Engineer: How does an antibody hold a site made mostly of loops, where charged side chains sit among prolines, glycines and hydrophobic residues? That is the problem on this PE-PGRS virulence associated protein.

The target sequence is: MELGMIIPNVMLGGIPIVIHGGAPQCQYQAVDGGVERLRLSGGAAVQMTHWRKTAITISGSGWIGTGMLGLDFDSPLELRCNASLGVSGRTAADRVFTIPGEVRPDAGPWGLALVGREWVRTDVSSAGQVITVSEIPGAQLYRVEWWPLFHVFASIPPEALDSSNNSRTWQIVAEEI

The starting antibody Fv is: VH: QVQLQESGPGLVKPSETLSLTCTVSGFLVGDYDWHWVRQAPGKGLEWLGVIFIKGRTDYNTPFTSRLTISVDTSKNQFSLKLSSVTAADTAVYYCARSFNMILDHWGQGTLVTVSS VL: EIVLTQSPDFQSVTPKEKVTITCRASQSDLYYLHWYQQKPDQSPKLLIKHVTKLESGIPSRFSGSGSGTDFTLTINSLEAEDAATYYCQQGDKYPWTFGQGTKLEIK

The predicted pose of the binder on its target:
Amino acid sequence: MELGMIIPNVMLGGIPIVIHGGAPQCQYQAVDGGVERLRLSGGAAVQMTHWRKTAITISGSGWIGTGMLGLDFDSPLELRCNASLGVSGRTAADRVFTIPGEVRPDAGPWGLALVGREWVRTDVSSAGQVITVSEIPGAQLYRVEWWPLFHVFASIPPEALDSSNNSRTWQIVAEEI
Amino acid sequence: QVQLQESGPGLVKPSETLSLTCTVSGFLVGDYDWHWVRQAPGKGLEWLGVIFIKGRTDYNTPFTSRLTISVDTSKNQFSLKLSSVTAADTAVYYCARSFNMILDHWGQGTLVTVSS
Amino acid sequence: EIVLTQSPDFQSVTPKEKVTITCRASQSDLYYLHWYQQKPDQSPKLLIKHVTKLESGIPSRFSGSGSGTDFTLTINSLEAEDAATYYCQQGDKYPWTFGQGTKLEIK
């Protein structure tokens, strides 16, 4: 990733999360319950995957302003994240990728090419979730990165909504539907 | 309170460019996503495209070669240009705001007639 | 592209009766399915958002329901002012799409 890349705001339900001390931090985790492990009579394990969903923790400090007061937290909310995800190819021939999930609509995915010891940003072309990374002479490997989009139920802790909150930390917990 | 008002010529000649402006009041145009929707006389609603907060656009497939949506933050406006128009482009054109994936505010609409 | 098919295209109804309008989607698992009302010579007005949620200022006689591919707008005691064309719309995937519309007239 190159220096000077502008990271977009985290947006929940169409409202940007803007805090005094900078940008909030997104972290992604698997939601428990979609995967089962069973023990067979000989003690061997079998893993069954019924579903995989993501939990998102958005961490920050201070007051997030009044915009979030208008959201309906009982409804699905669009969540545009600011922490990237990525997939890498295995060889210089691997320039076509399928992104597993959705990309935020206001900031497209980008390509990276490994040239020497440095990753260089390069253009991509998209057909749905299939992304083709533009060839760079001398590239050894290619990678696609993106900022994810989720559809979530979320809750906001009281500390984030407190207009007197100058520096106390908080976490917004969101789960993919 | 968000208010949207379309403006532009009501008559455009075939093969020329249709140009409309949506003036936004109550909110900054740079803070939201903005859409154009049209409706031919006696027909249903057709989504044309969106401009996102950072200026990226997404256009409905039939319009990808002819449609341009842009934002002017200094005037708090966003605009539509549709090139190479024909009589099939005669419609009422609406500008709209999206909020959480919903078109919750619409302009009053402006009829554009494409005629020789 | 997600196609939305409404039924019926047209319905003539008596005041105080219950009216049901359906919207069938070509893909399942829509979260952002909305309903709009459009009166003659007016812009569309949001009625129901997120399948079931009534927009502020909309009378409680309107309700929405559905899941999967099948969605319903219900008017539970039609009033004369409800004569309009009704559209469902999905906001889950670009391009956003509308149903073809259902026109209600009052007898």

Analyst: It has to suit both the polar and the nonpolar parts. Every structure here is a computed model, and every outcome a prediction drawn from it rather than a measurement. Binder residues are marked VH or VL and numbered sequentially along each chain.

Engineer: The first trial takes VH asparagine 100 to threonine, in CDR-H3. The asparagine rests against target Gly13 and Leu77 and hydrogen-bonds to the backbone of Pro76 and Glu78. Is the swap likely to hurt the interaction?

Analyst: Yes, it is predicted to hurt badly. No reliable bound arrangement emerges, so the new contacts are unknown. Threonine is polar, but presumably too short to reproduce the amide's bonds.

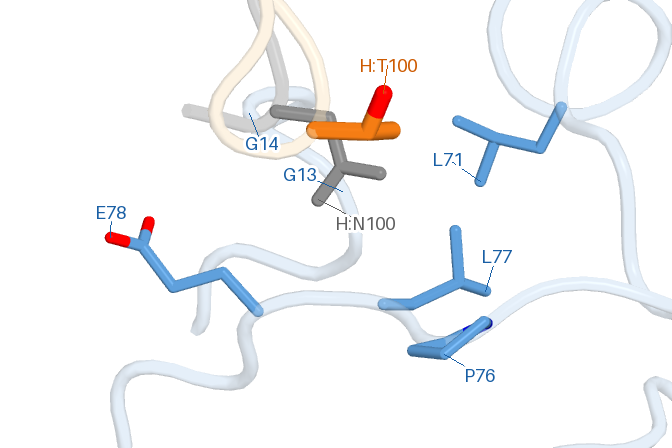
VH asparagine 100 to threonine, with the old side chain gray, the new one orange, and target residues including Gly13, Pro76, Leu77 and Glu78 blue. The close-ups each come from a single predicted structure, whose polar contacts are dashed; the text counts only contacts that most of the models share.

Engineer: VL Tyr31, in CDR-L1, lies against target Pro76 and Ile177. How does tyrosine 31 to histidine look for binding?

Analyst: Promising: predicted binding improves, and this becomes the running best. Histidine touches the same residues, so the contacts don't explain the gain. A smaller ring may simply fit more comfortably.

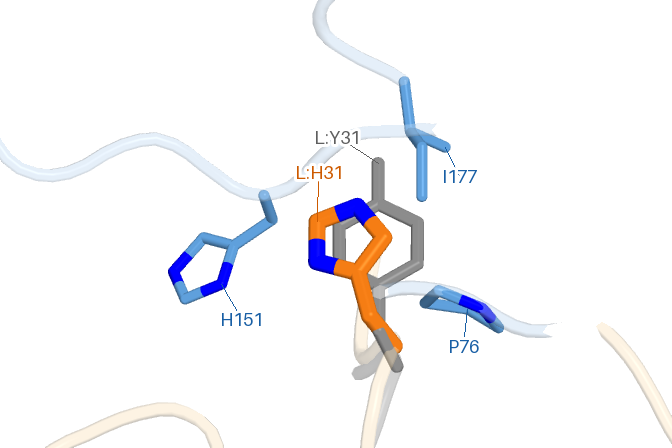
VL tyrosine 31 to histidine, beside target Pro76, His151 and Ile177.

Engineer: VH Met101, in CDR-H3, leans on target Glu78. With methionine 101 to phenylalanine, would the binder lose grip?

Analyst: Yes, its modelled grip loosens sharply, and its placement becomes uncertain. A rigid ring may not fit where the flexible methionine meets this target strand.

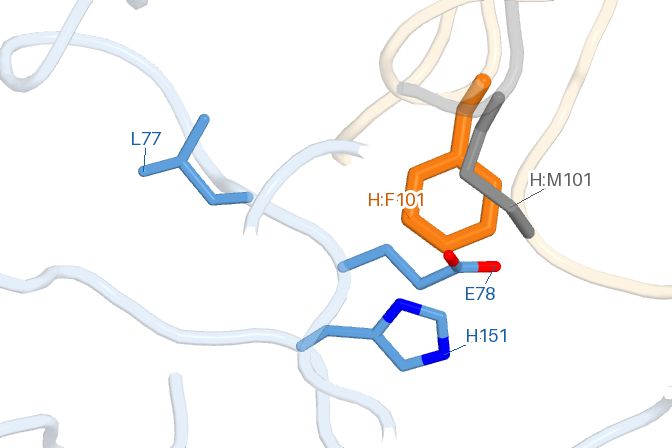
VH methionine 101 to phenylalanine, with target Leu77, Glu78 and His151.

Engineer: Back to VH Asn100 and its bonds to the backbone of target Pro76 and Glu78. Is asparagine 100 to leucine harmful or helpful?

Analyst: Very harmful, according to the prediction, which offers no dependable complex. Leucine is close to asparagine in size, but its side chain cannot hydrogen-bond, suggesting that filling the space is not enough.

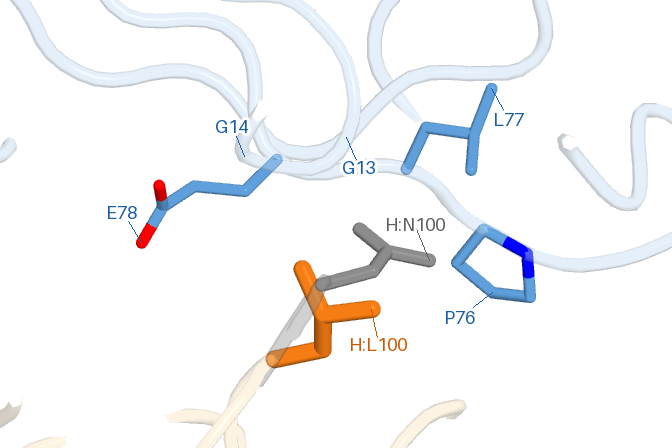
VH asparagine 100 to leucine, among target Gly13, Gly14, Pro76, Leu77 and Glu78.

Engineer: Tell me plainly whether VH methionine 101 to tyrosine, at the contact with target Glu78, helps or harms binding.

Analyst: It harms predicted binding severely, leaving no trustworthy pose. Tyrosine's hydroxyl could in principle bond to a glutamate, yet it fares like phenylalanine. Aromatic bulk is the likely shared problem.

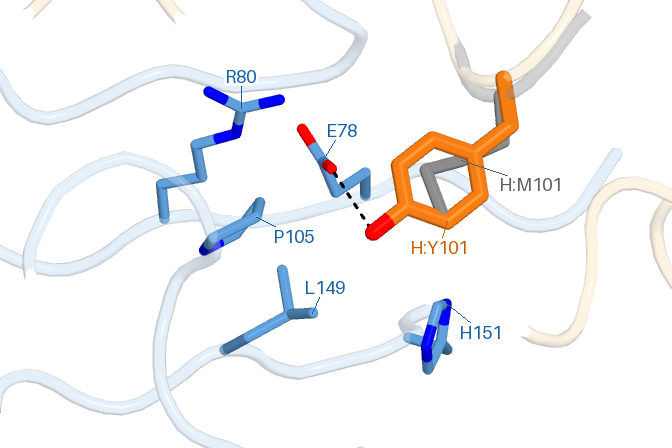
VH methionine 101 to tyrosine, with target residues including Glu78, Arg80 and His151.

Engineer: Would VH methionine 101 to leucine, at that same contact with target Glu78, make the binder better?

Analyst: Probably, yes. Computed binding improves, so the swap joins VH's partner change, VL His31, in the running best. Leucine still sits against target Glu78. It is nonpolar like methionine but less flexible, and may fill the space without the crowding a ring could cause.

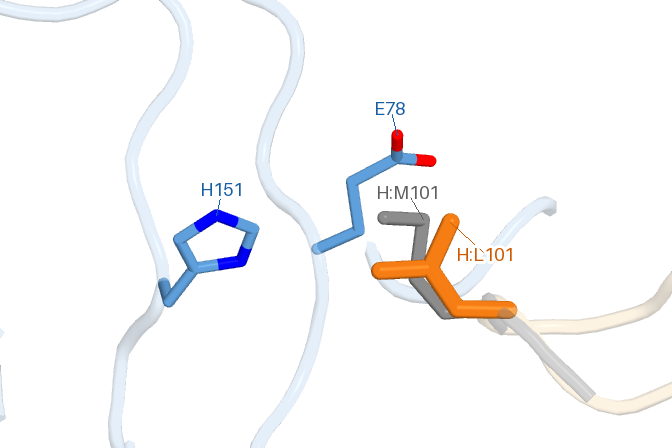
VH methionine 101 to leucine, next to target Glu78 and His151.

Engineer: Could you tell me whether VH asparagine 100 to histidine is likely to hurt? It replaces the amide that lies by target Gly13 and Leu77 and bonds to the neighbouring backbone.

Analyst: Yes, the expected loss is large, and the model cannot place the binder with confidence. Histidine can donate and accept hydrogen bonds, but its larger ring probably presents those atoms in an unsuitable geometry.

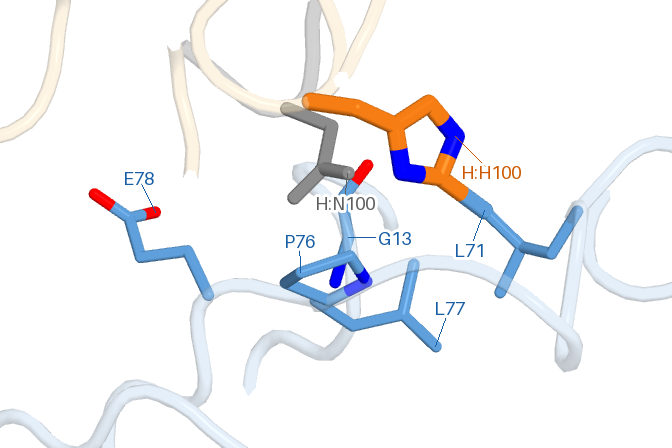
VH asparagine 100 to histidine, with target Gly13, Leu71, Pro76, Leu77 and Glu78.

Engineer: VH Phe52, in CDR-H2, presses against Pro105 and Asp106 in a target loop. How does phenylalanine 52 to methionine look?

Analyst: Poor; predicted binding deteriorates greatly, with no settled pose to inspect. Aromatic faces often pair well with proline rings, and a flexible chain may be a weak substitute.

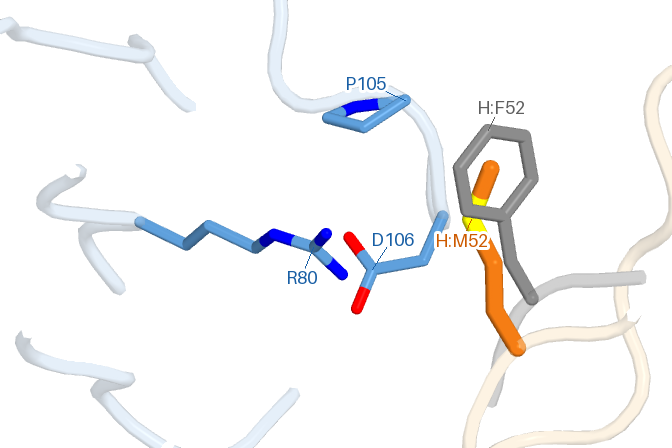
VH phenylalanine 52 to methionine, near target Arg80, Pro105 and Asp106.

Engineer: VH Asp33, in CDR-H1, forms a salt bridge with target Arg80. Would aspartate 33 to threonine cost the binder grip?

Analyst: Yes, a great deal in the prediction, and where the variant would sit is unclear. Threonine is neutral, so losing the charge pair is the likely cause.

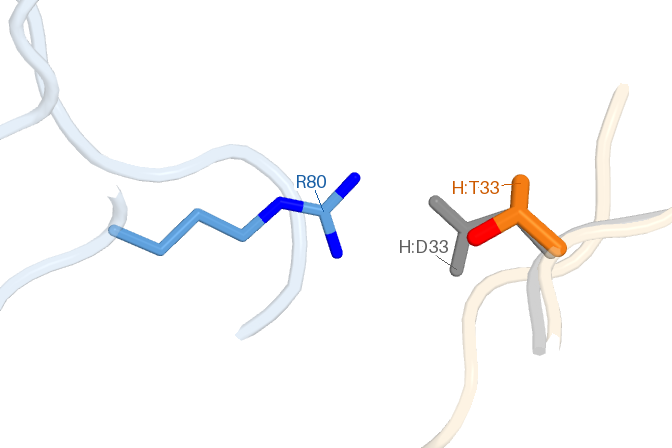
VH aspartate 33 to threonine, with target Arg80 and the variant laid onto the earlier design's pose.

Engineer: At the VH ring that meets target Pro105 and Asp106, is phenylalanine 52 to leucine harmful or helpful?

Analyst: Harmful, with binding computed to be far weaker. Leucine still touches both residues. Nearby, VH Lys54 comes against target Asp106, while VH Arg56 leaves that residue and bonds to the backbone of target Pro105. Taken with methionine, this suggests that the flat ring matters beyond its hydrophobicity.

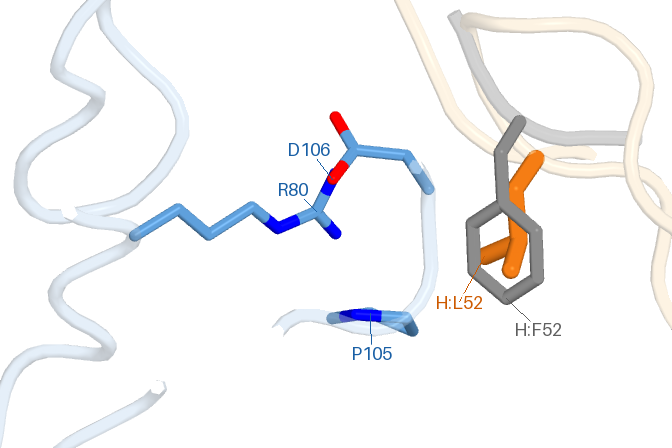
VH phenylalanine 52 to leucine, with target Arg80, Pro105 and Asp106.

Engineer: VH Lys54, also in CDR-H2, only grazes target Asp106 in the running best. Tell me plainly whether lysine 54 to tyrosine helps or harms.

Analyst: It helps predicted binding and is carried forward. Tyrosine lies against target Pro8 and Asp106 and hydrogen-bonds to the backbone of Asn9. VH Ile53 also gains contact with target Asp106, while VH Arg56 loses it. The benefit plausibly comes from bridging separate target loops at a position that previously did little.

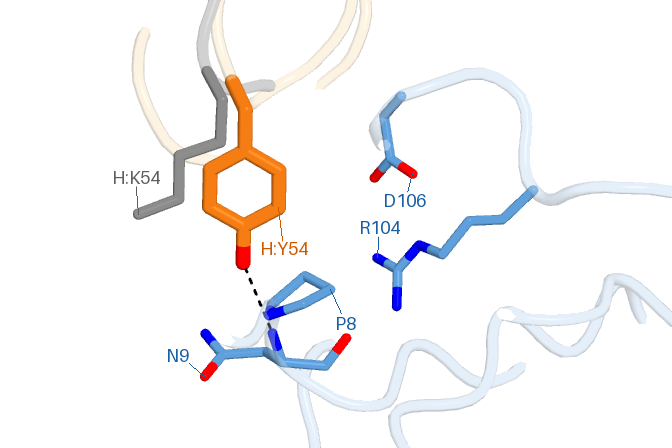
VH lysine 54 to tyrosine, among target Pro8, Asn9, Arg104 and Asp106.

Engineer: Would VH aspartate 33 to leucine, replacing the salt-bridge partner of target Arg80, make the binder better?

Analyst: Probably not; it looks far worse in the model. The bridge is gone, and leucine merely brushes target Pro105. VH Phe99 picks up target Gly13, but VH Ile53 loses target Asp106 and VH Arg56 loses target Ala107. As with threonine, the missing negative charge seems the best explanation.

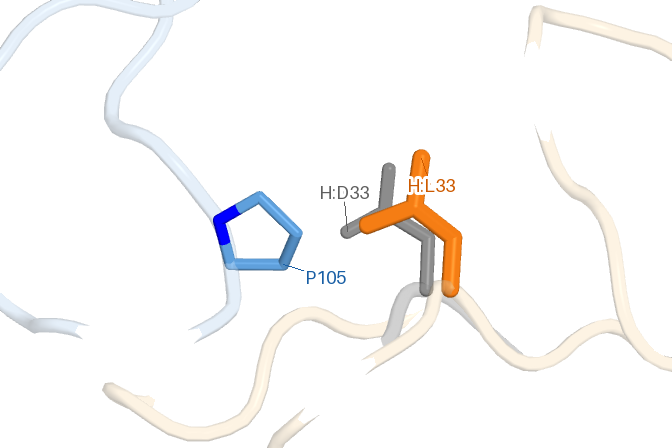
VH aspartate 33 to leucine, with target Pro105 and the old binder laid onto the new pose.

Engineer: In the running best, VH Arg56 of CDR-H2 bonds to the backbone of target Pro105 and Gly108 and touches Ala107. Is arginine 56 to proline likely to hurt?

Analyst: No, the predicted interaction stays about the same, and the running best keeps arginine. Proline gives up those contacts and rests on target Asp106. Perhaps that compensates, or the flexible arginine's bonds add little overall.

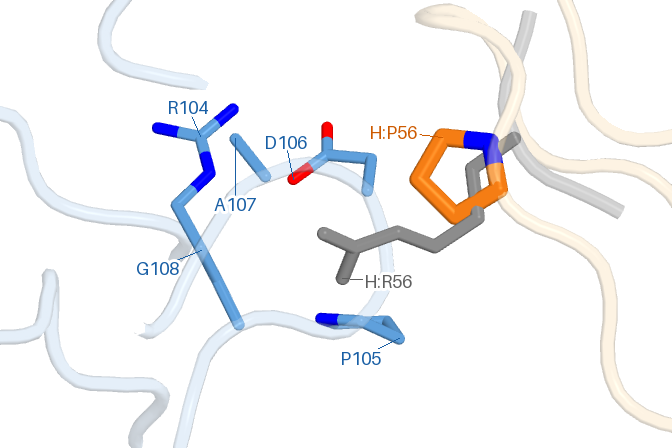
VH arginine 56 to proline, beside target residues Arg104 through Gly108.

Engineer: VH Asn100 still touches target Gly13 and Leu77 and bonds to the backbone of Pro76 and Glu78. How does asparagine 100 to leucine look now, with VH Leu101 and Tyr54 present?

Analyst: Poor again; modelled binding falls steeply, without a credible pose. The gains elsewhere apparently cannot replace the amide's hydrogen bonds.

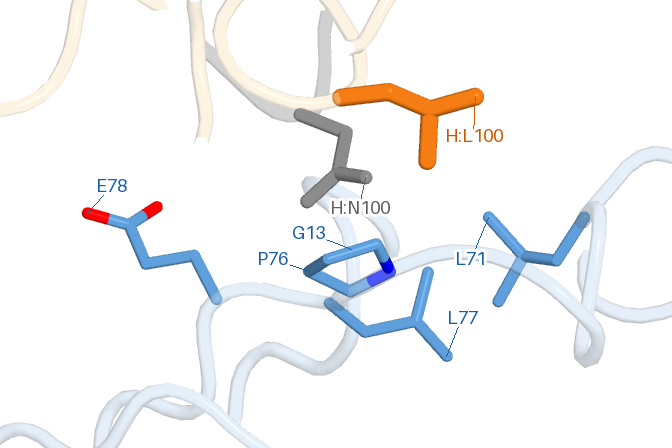
VH asparagine 100 to leucine, laid onto the earlier design's pose, with target Gly13, Leu71, Pro76, Leu77 and Glu78.

Engineer: Which design is best overall?

Analyst: The one combining VL tyrosine 31 to histidine, VH methionine 101 to leucine and VH lysine 54 to tyrosine. It is predicted to bind far better than the start, and its interface is modelled with confidence.

Its sequence is: VH: QVQLQESGPGLVKPSETLSLTCTVSGFLVGDYDWHWVRQAPGKGLEWLGVIFIYGRTDYNTPFTSRLTISVDTSKNQFSLKLSSVTAADTAVYYCARSFNLILDHWGQGTLVTVSS VL: EIVLTQSPDFQSVTPKEKVTITCRASQSDLHYLHWYQQKPDQSPKLLIKHVTKLESGIPSRFSGSGSGTDFTLTINSLEAEDAATYYCQQGDKYPWTFGQGTKLEIK

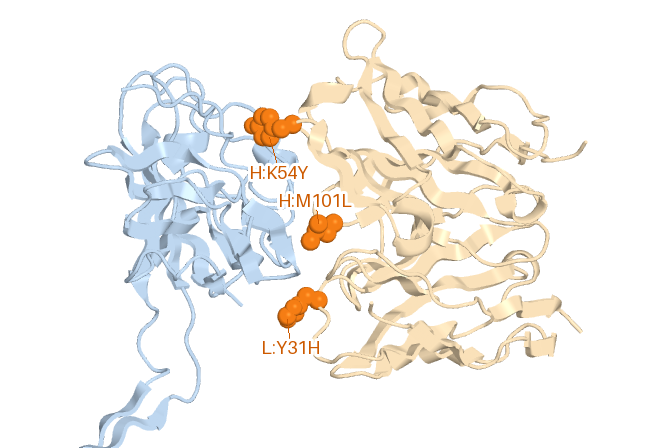
The whole final complex, with the target pale blue, the binder pale orange and the side chains that differ from the start as orange spheres.

Engineer: So what does this target want from a binder?

Analyst: The predictions favor three VH anchors: the Asn100 amide for the backbone of target Pro76 and Glu78, the negative charge of Asp33 for target Arg80, and the Phe52 ring for target Pro105 and Asp106. Around them, they prefer a compact aliphatic leucine at VH 101, a loop-bridging tyrosine at VH 54, and histidine over tyrosine at VL 31. VH 56 accepts arginine or proline.

Other modelled contacts are untested by swaps, including VH Phe99 on target Ile15 and Leu71, VL Tyr32 and His50 around target Pro76, and a salt bridge from VL Lys53 to target Asp72.

The predictions argue against aromatic bulk at VH 101, neutral replacements at VH 33, nonaromatic ones at VH 52, and giving up the amide at VH 100, even for a side chain of similar size or polarity.